Client: The target is a DUF2703 domain-containing protein from a candidate division Zixibacteria bacterium.

Target sequence: MKIEILYFDGCPNHGAAVQLVDETLKELQLDATVEEVEVKNNEEAVAKRFLGSPSIRVDGRDLEVEENEHTEYAMRCRVYRHGDTFSGLPDKELLVKALRQAASVH

Starting minibinder: GPPYEISIDIEVYRGRRVDVLVVNIMIKDVKGVSREEVERAIERFLEYVKELSRRLGRDIQVIIFVIEKNEETGERESVEYDFFIDPRLQ

Co-folded model of the target and the binder:
Amino acid sequence: MKIEILYFDGCPNHGAAVQLVDETLKELQLDATVEEVEVKNNEEAVAKRFLGSPSIRVDGRDLEVEENEHTEYAMRCRVYRHGDTFSGLPDKELLVKALRQAASVH
Amino acid sequence: GPPYEISIDIEVYRGRRVDVLVVNIMIKDVKGVSREEVERAIERFLEYVKELSRRLGRDIQVIIFVIEKNEETGERESVEYDFFIDPRLQ
């Protein structure tokens, strides 16, 4: 499976996102190619359909947002839903679900 | 007096019991803007959000990302603030 971590330079949550992915892969005993993809400007954000920093894609699919549900792309930070509140990192259960689903296909 | 650019983006999310304001503040060329000035602006903004929370009778979460780029060095620096505002605690 392939995991992409899209970010812009200076994002407050980029390092934590990398750590979250690495730790979760170890806990699940899964192998993956993990690529960090820097988004450098708004033009690249549009070209890469960047939903904000950090974005995590498992086999090309965003953890939270369906690919056809969003039309605005820019250099910005994003949030993820955690029950009744929001955070700058994805909910770990959402990541675990995505990784297990991807592992069952490979 | 700054030779700097500031970009501000505000998004609103409706949770089941909590409204969420997500604010992205992007600052190019940090030598014109102090972190203290940004923090004071955030404090003033939060006072307005506290009043709004009280008027609406709703909890409000405010998440603020401040990203500063120093054009001389190319370095970016960032901070995240996360506030929870309860209308009963104002």
């Amino acid at each position: 499976m392939k995991i992409e971590i899209l970010y812009f330079d200076g994002c407050p949550n980029h390092g934590a996102a990398v750590q979250l992915v690495d730790e979760t892969l170890k806990e699940l005993q899964l192998d993956a190619t993990v690529e960090e993809v820097e988004v450098k400007n708004n033009e690249e954000a549009v070209a890469k359909r960047f939903l904000g920093s950090p974005s995590i894609r498992v086999d090309g699919r965003d953890l939270e947002v369906e690919e056809n549900e969003h039309t605005e792309y820019a250099m910005r930070c994003r949030v993820y839903r955690h029950g009744d509140t929001f955070s700058g990192l994805p909910d770990k259960e959402l990541l675990v679900k995505a990784l297990r689903q991807a592992a069952s296909v490979h | 007096g700054p030779p700097y650019e500031i970009s501000i983006d505000i998004e609103v999310y409706r949770g089941r019991r909590v409204d969420v304001l997500v604010v992205n503040i992007m600052i190019k060329d940090v030598k014109g803007v102090s972190r203290e000035e940004v923090e004071r602006a955030i404090e003033r903004f939060l006072e307005y959000v506290k009043e709004l929370s009280r008027r609406l009778g709703r909890d409000i979460q405010v998440i603020i990302f401040v990203i500063e780029k120093n054009e001389e060095t190319g370095e970016r620096e960032s901070v995240e603030y996360d506030f929870f505002i309860d209308p009963r605690l104002q």

Consultant: All structures and outcomes here are computed predictions, untested by experiment.

Client: In the first step, what is the predicted binding outcome of editing the binder's tyrosine 13 to glutamine, asparagine 24 to aspartate and glutamine 61 to threonine?

Consultant: A large predicted reduction. In the starting design, Tyr13 rests against target Val79 and Phe86, while Asn24 and Gln61 hydrogen-bond to the backbone of target Cys77 and Phe86, respectively. The variant cannot be placed reliably, so the cause is unclear. The starting design remains the parent, the best so far and the basis for further edits.

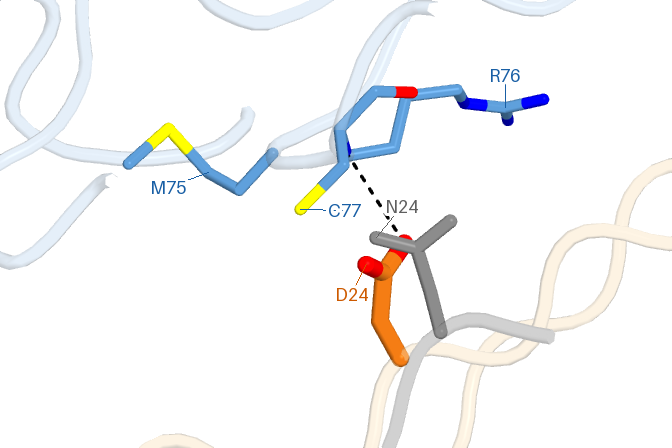
Asparagine 24 to aspartate near target Met75, Arg76 and Cys77, with the old side chain gray, the new one orange and target residues blue. Here and below, any dashes link polar atoms that lie close in one sampled model; the description keeps to bonds found in a majority of the models.

Client: Is the binder predicted to outperform the parent with valine 22 to phenylalanine, glutamine 61 to lysine and isoleucine 63 to valine?

Consultant: No, it is predicted to underperform. The parent's Val22 and Ile63, on strands 2 and 3, both meet target Val79. Resizing them may spoil that nonpolar fit, but the variant's placement is uncertain and the lysine could also contribute.

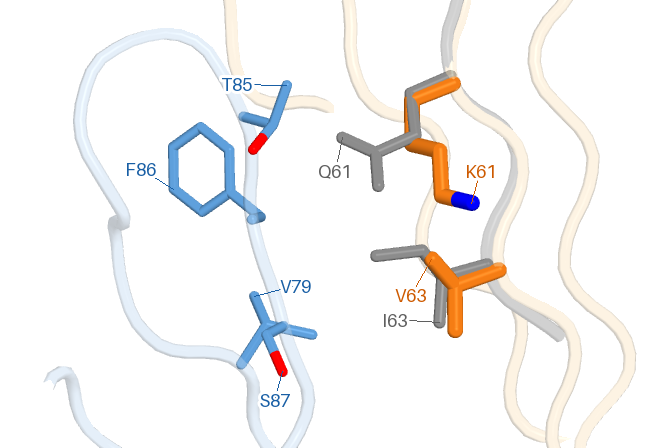
Glutamine 61 to lysine and isoleucine 63 to valine, overlaid on the parent's pose near target Val79 and Phe86.

Client: Is weaker binding predicted when arginine 16, asparagine 24 and serine 78 all go to glutamine?

Consultant: Yes, much weaker binding is predicted, with no dependable pose. Binder Asn24 and Ser78 hydrogen-bond to the target backbone at Cys77 and Gly10. Glutamine can make such bonds too, but its extra length may suit these sites poorly.

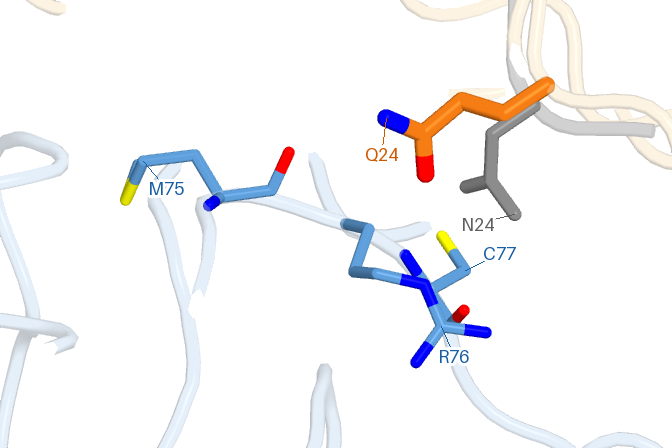
Asparagine 24 to glutamine, overlaid on the parent's pose near target Met75, Arg76 and Cys77.

Client: If the binder takes arginine 16 to lysine, glutamine 61 to tyrosine and arginine 76 to glutamine, does modelled binding suffer?

Consultant: Yes, predicted binding suffers badly. Binder Arg76 forms a salt bridge with target Asp9, which neutral glutamine cannot keep, and tyrosine may not reproduce Gln61's bond to the target backbone. Without a trustworthy pose, neither explanation is secure.

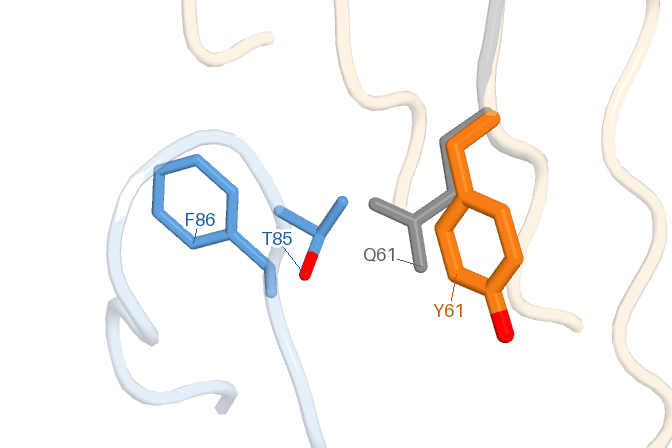
Glutamine 61 to tyrosine, overlaid on the parent's pose near target Thr85 and Phe86.

Client: What comes of arginine 14 to lysine, arginine 16 to proline and arginine 17 to alanine?

Consultant: A steep fall in predicted binding. The parent's Arg14 and Arg16 only graze the target, but loop residue Arg17 forms a salt bridge with target Asp84. Alanine removes that charge, and proline may distort the loop, though how the variant sits is unresolved.

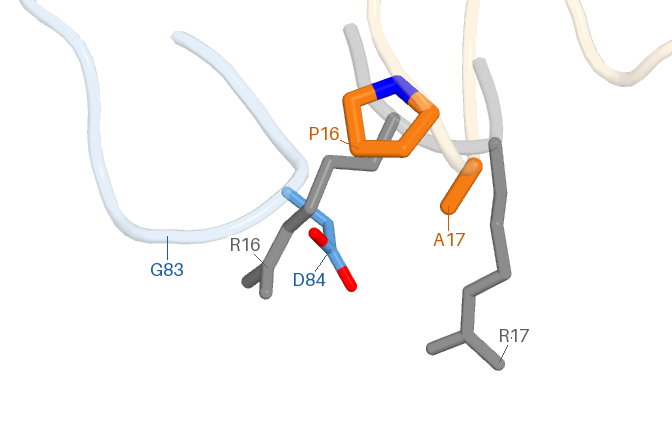
Arginine 16 to proline and arginine 17 to alanine, overlaid on the parent's pose near target Gly83 and Asp84.

Client: Is it fair to say that arginine 14 to alanine, valine 22 to threonine and phenylalanine 65 to leucine together are predicted to beat the parent?

Consultant: No, modelled binding is weaker, and no clear pose emerges. Binder Phe65 lies against target Pro12, Cys77 and Val79, and Val22 also meets that valine. A smaller leucine and a more polar threonine plausibly cover this hydrophobic patch less well.

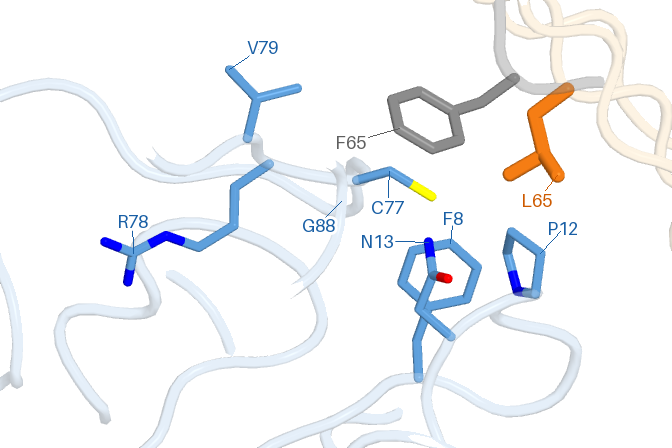
Phenylalanine 65 to leucine, overlaid on the parent's pose near target Pro12, Cys77 and Val79.

Client: Is poorer binding predicted with arginine 16 to glutamate, glutamine 61 to glutamate and glutamate 80 to alanine?

Consultant: Yes, poorer binding is expected. Alanine cannot make Glu80's hydrogen bond from strand 4 to target Asn13, and the new glutamates might be repelled by target Asp84. Both ideas rest on the parent's structure, since the variant's position is doubtful.

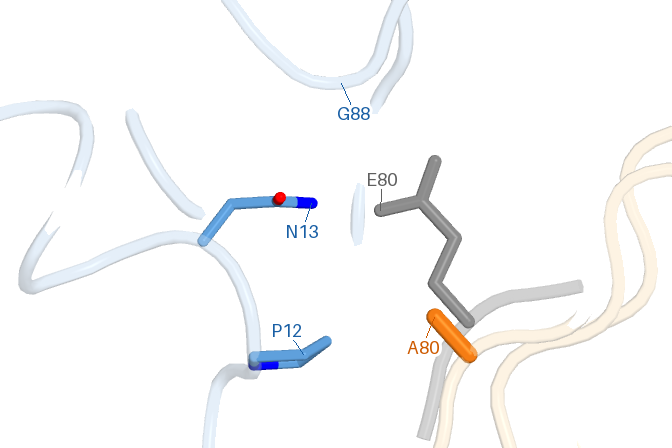
Glutamate 80 to alanine near target Pro12, Asn13 and Gly88.

Client: Would computed binding suffer from glycine 15 to threonine, lysine 69 to arginine and arginine 76 to isoleucine in the binder?

Consultant: No, predicted binding improves greatly, and this becomes the parent. Where Gly15 only brushes target Arg81, Thr15 rests against Arg81 and Asp84 and hydrogen-bonds to the latter's backbone. Arg69 bonds to the backbone of target Lys40, whereas Lys69 has no steady partner. Ile76 trades the bonds to target Asp9 for nonpolar contact with Phe8. Elsewhere, binder Gln61 gains target Thr85 and Tyr13 loses target Val79. Anchoring the loop and covering an aromatic ring could both help, but no edit is isolated.

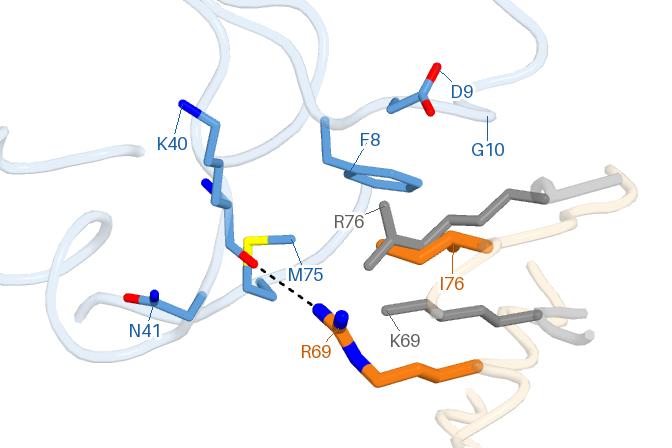
Arginine 76 to isoleucine and lysine 69 to arginine near target Phe8, Asp9 and Lys40.

Client: What is the outcome of arginine 16 to glycine, valine 18 to threonine and asparagine 24 to glutamine?

Consultant: A large loss in predicted binding. Gln24 keeps the backbone bond to target Cys77 and even adds packing there and on target Arg76. The binder's loop, however, lets go: Thr18 hardly reaches target Asp84, which Val18 lies against, and Thr15 loses its hold on target Arg81 and Asp84. That loosening may explain the loss.

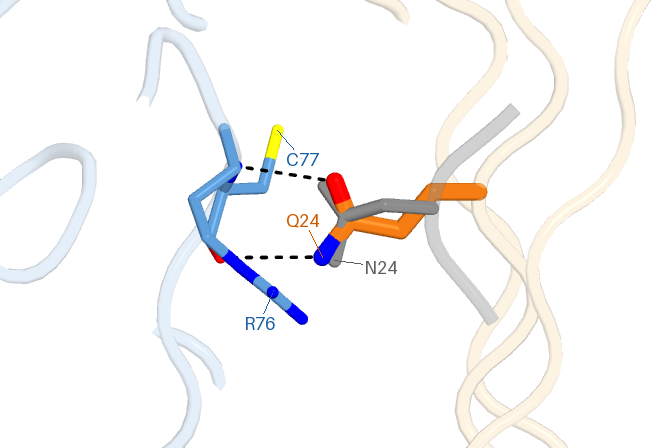
Asparagine 24 to glutamine beside target Arg76 and Cys77.

Client: Is a variant with tyrosine 13 to isoleucine, phenylalanine 65 to histidine and serine 78 to phenylalanine expected to outperform the parent?

Consultant: No, it is predicted to fall far short, with no reliable placement. The parent's Tyr13 covers target Phe86, Phe65 covers target Cys77 and Val79, and Ser78 bonds to the backbone of target Gly10. The edits probably weaken the nonpolar contacts, and phenylalanine lacks serine's hydroxyl.

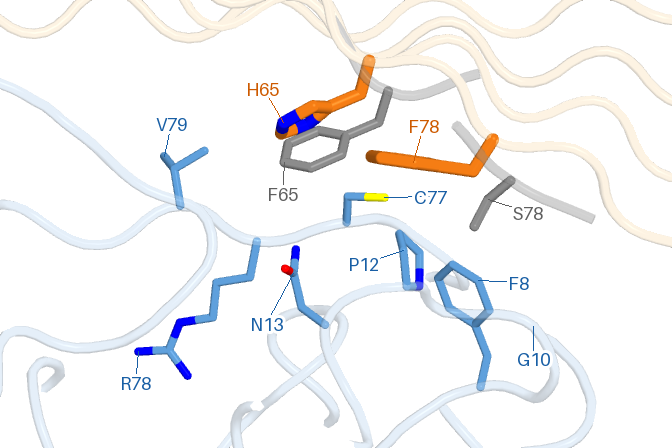
Serine 78 to phenylalanine and phenylalanine 65 to histidine near target Gly10, Pro12, Cys77 and Val79.

Client: Is weaker binding predicted after asparagine 24 to leucine, isoleucine 76 to leucine and aspartate 82 to glutamate?

Consultant: Yes, far weaker binding is predicted. Two edits are conservative, at Ile76 against target Phe8 and at Asp82 on the fringe of target Phe86. Leu24 is the likelier culprit because its side chain cannot hydrogen-bond to target Cys77, although the pose is too uncertain to tell.

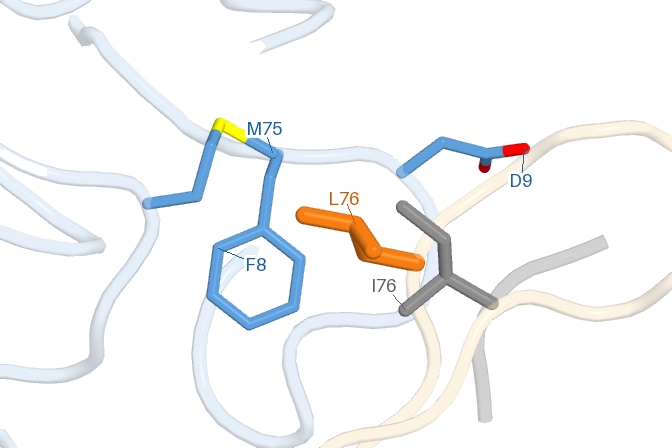
Isoleucine 76 to leucine, overlaid on the parent's pose near target Phe8, Asp9 and Met75.

Client: If the binder takes aspartate 9 to glutamate, glutamate 11 to aspartate and isoleucine 76 to threonine, does modelled binding suffer?

Consultant: No, predicted binding improves, making this the new parent. On strand 1, Asp9 scarcely reaches target Arg76, but the longer Glu9 forms a salt bridge with it, while Asp11 preserves the existing one. Thr76 still meets target Phe8. Binder Tyr13, Thr15 and Asn24 also gain packing against target Val79, Phe86 and Cys77, respectively. The paired acids are a plausible cause, though this step cannot separate the edits.

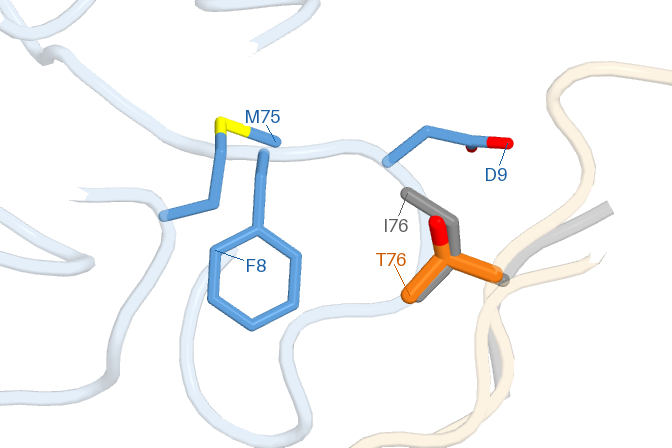
Isoleucine 76 to threonine near target Phe8, Asp9 and Met75.

Client: What happens with glutamate 5 to arginine, methionine 26 to phenylalanine and threonine 76 to isoleucine?

Consultant: Predicted binding drops sharply. Ile76 touches target Met75 as well as Phe8, while Arg5 and Phe26 have no lasting contact. The binder shifts, gaining hydrogen bonds to target Met75 and Asn42, but Glu9 loses its salt bridge and Thr15 leaves target Arg81 and Phe86. The new contacts apparently fail to compensate.

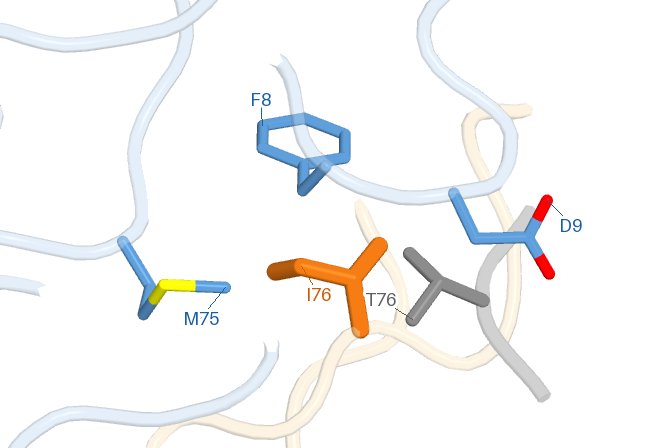
Threonine 76 to isoleucine near target Phe8, Asp9 and Met75.

Client: Are aspartate 11 to arginine, threonine 76 to isoleucine and aspartate 82 to valine together predicted to outdo the parent?

Consultant: No, this variant's modelled binding is much weaker. Arg11 finds target His70, but replaces a salt bridge with a positive charge beside target Arg76, so repulsion is a likely cause. Ile76 keeps target Phe8, Val82 has no steady partner, and the binder's loop loses some packing on target Asp84 and Phe86.

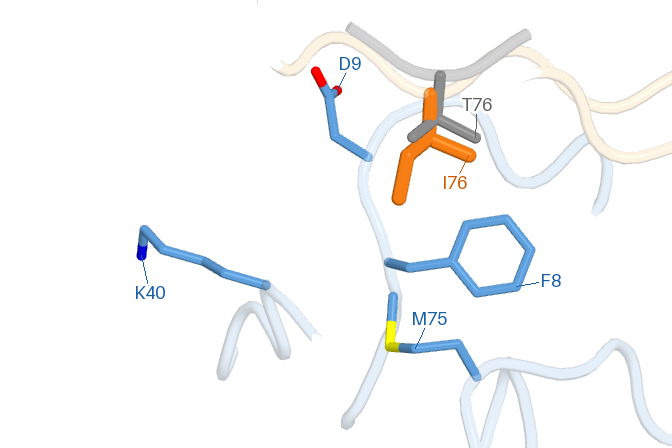
Threonine 76 to isoleucine near target Phe8, Asp9, Lys40 and Met75.

Client: Does predicted binding weaken with glutamate 9 to histidine, valine 20 to alanine and serine 78 to threonine?

Consultant: No, comparable binding is expected, and the parent stays. His9 hydrogen-bonds to target Arg76 in place of the salt bridge, and Ala20 still reaches target Phe86. Thr78 exchanges the bond to target Gly10 for contact with Pro12. Each position keeps a partner, which may explain the tolerance.

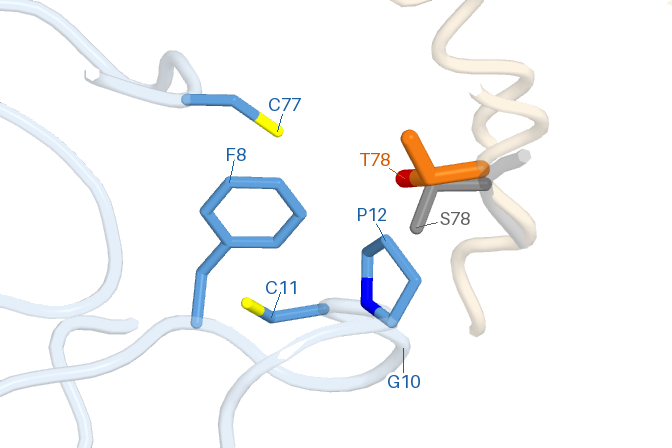
Serine 78 to threonine near target Gly10, Cys11 and Pro12.

Client: Would aspartate 11 to proline, valine 20 to serine and asparagine 24 to alanine hurt computed binding?

Consultant: Yes, predicted binding suffers severely, leaving no credible pose. The edits remove an acid paired with target Arg76 and the amide bonded to target Cys77, and put a polar group by target Phe86. Proline may also disrupt strand 1.

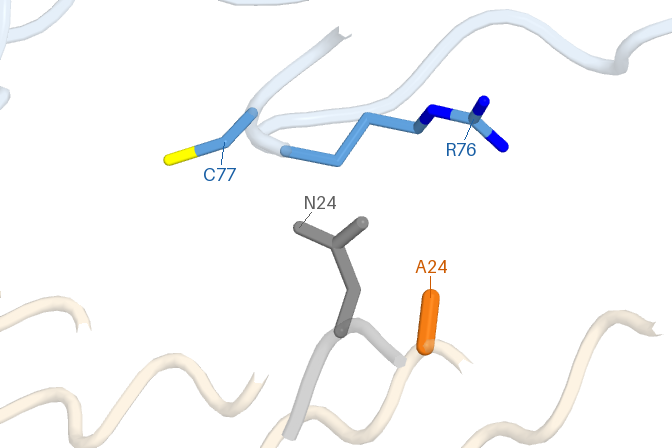
Asparagine 24 to alanine, overlaid on the parent's pose beside target Arg76 and Cys77.

Client: What results from arginine 16 to glutamate, valine 20 to alanine and isoleucine 63 to glutamine?

Consultant: A large predicted reduction, with the binder sitting differently. Ile63 lies against target Val79 and Phe86, whereas Gln63 only skims Val79, and Glu16 and Ala20 make no steady contact. Since Ala20 is tolerated in another combination, suspicion falls on polar Gln63 or on Glu16 repelling target Asp84.

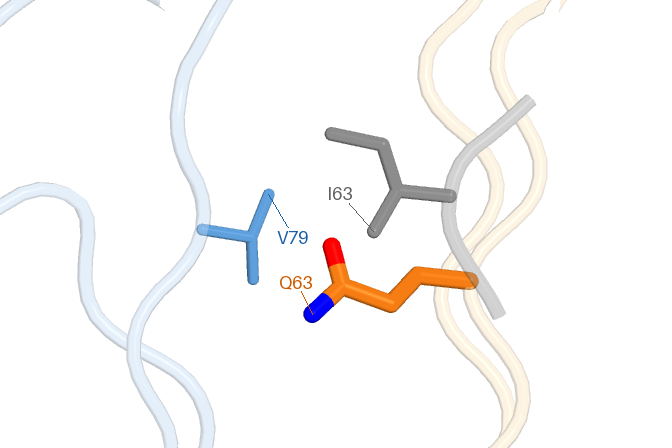
Isoleucine 63 to glutamine near target Val79, with the parent overlaid on the new pose.

Client: Which design comes out best overall?

Consultant: The current parent, predicted to bind far better than the start. It carries Glu9, Asp11, Thr15, Arg69 and Thr76, and its interface is modelled with confidence.

Final sequence: GPPYEISIEIDVYRTRRVDVLVVNIMIKDVKGVSREEVERAIERFLEYVKELSRRLGRDIQVIIFVIERNEETGETESVEYDFFIDPRLQ

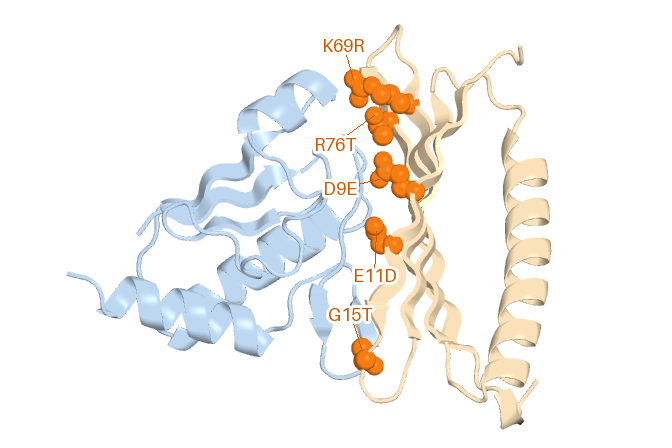
The final complex, with the target pale blue, the binder pale orange and side chains that differ from the start as orange spheres.

Client: What does this target want from a binder?

Consultant: The predictions favor a nonpolar sheet face, with binder Tyr13, Val20, Val22, Ile63 and Phe65 covering target Cys77, Val79 and Phe86. Ile67 and Thr76 meet target Phe8; isoleucine at 76 appears in both gains and losses, so that choice is unsettled.

Around this face, they favor acids at binder positions 9 and 11 facing target Arg76, though histidine at 9 seems tolerable, and a loop holding target Asp84 through Thr15, Arg17 and Val18. Polar Asn24, Gln61 and Ser78 bond to the target's backbone, and Glu80 to its Asn13.

They disfavor a positive charge at binder position 11, polar replacements in the nonpolar face, replacing Asn24, and edits that loosen the loop. Because every step combines edits, each of these preferences is an inference.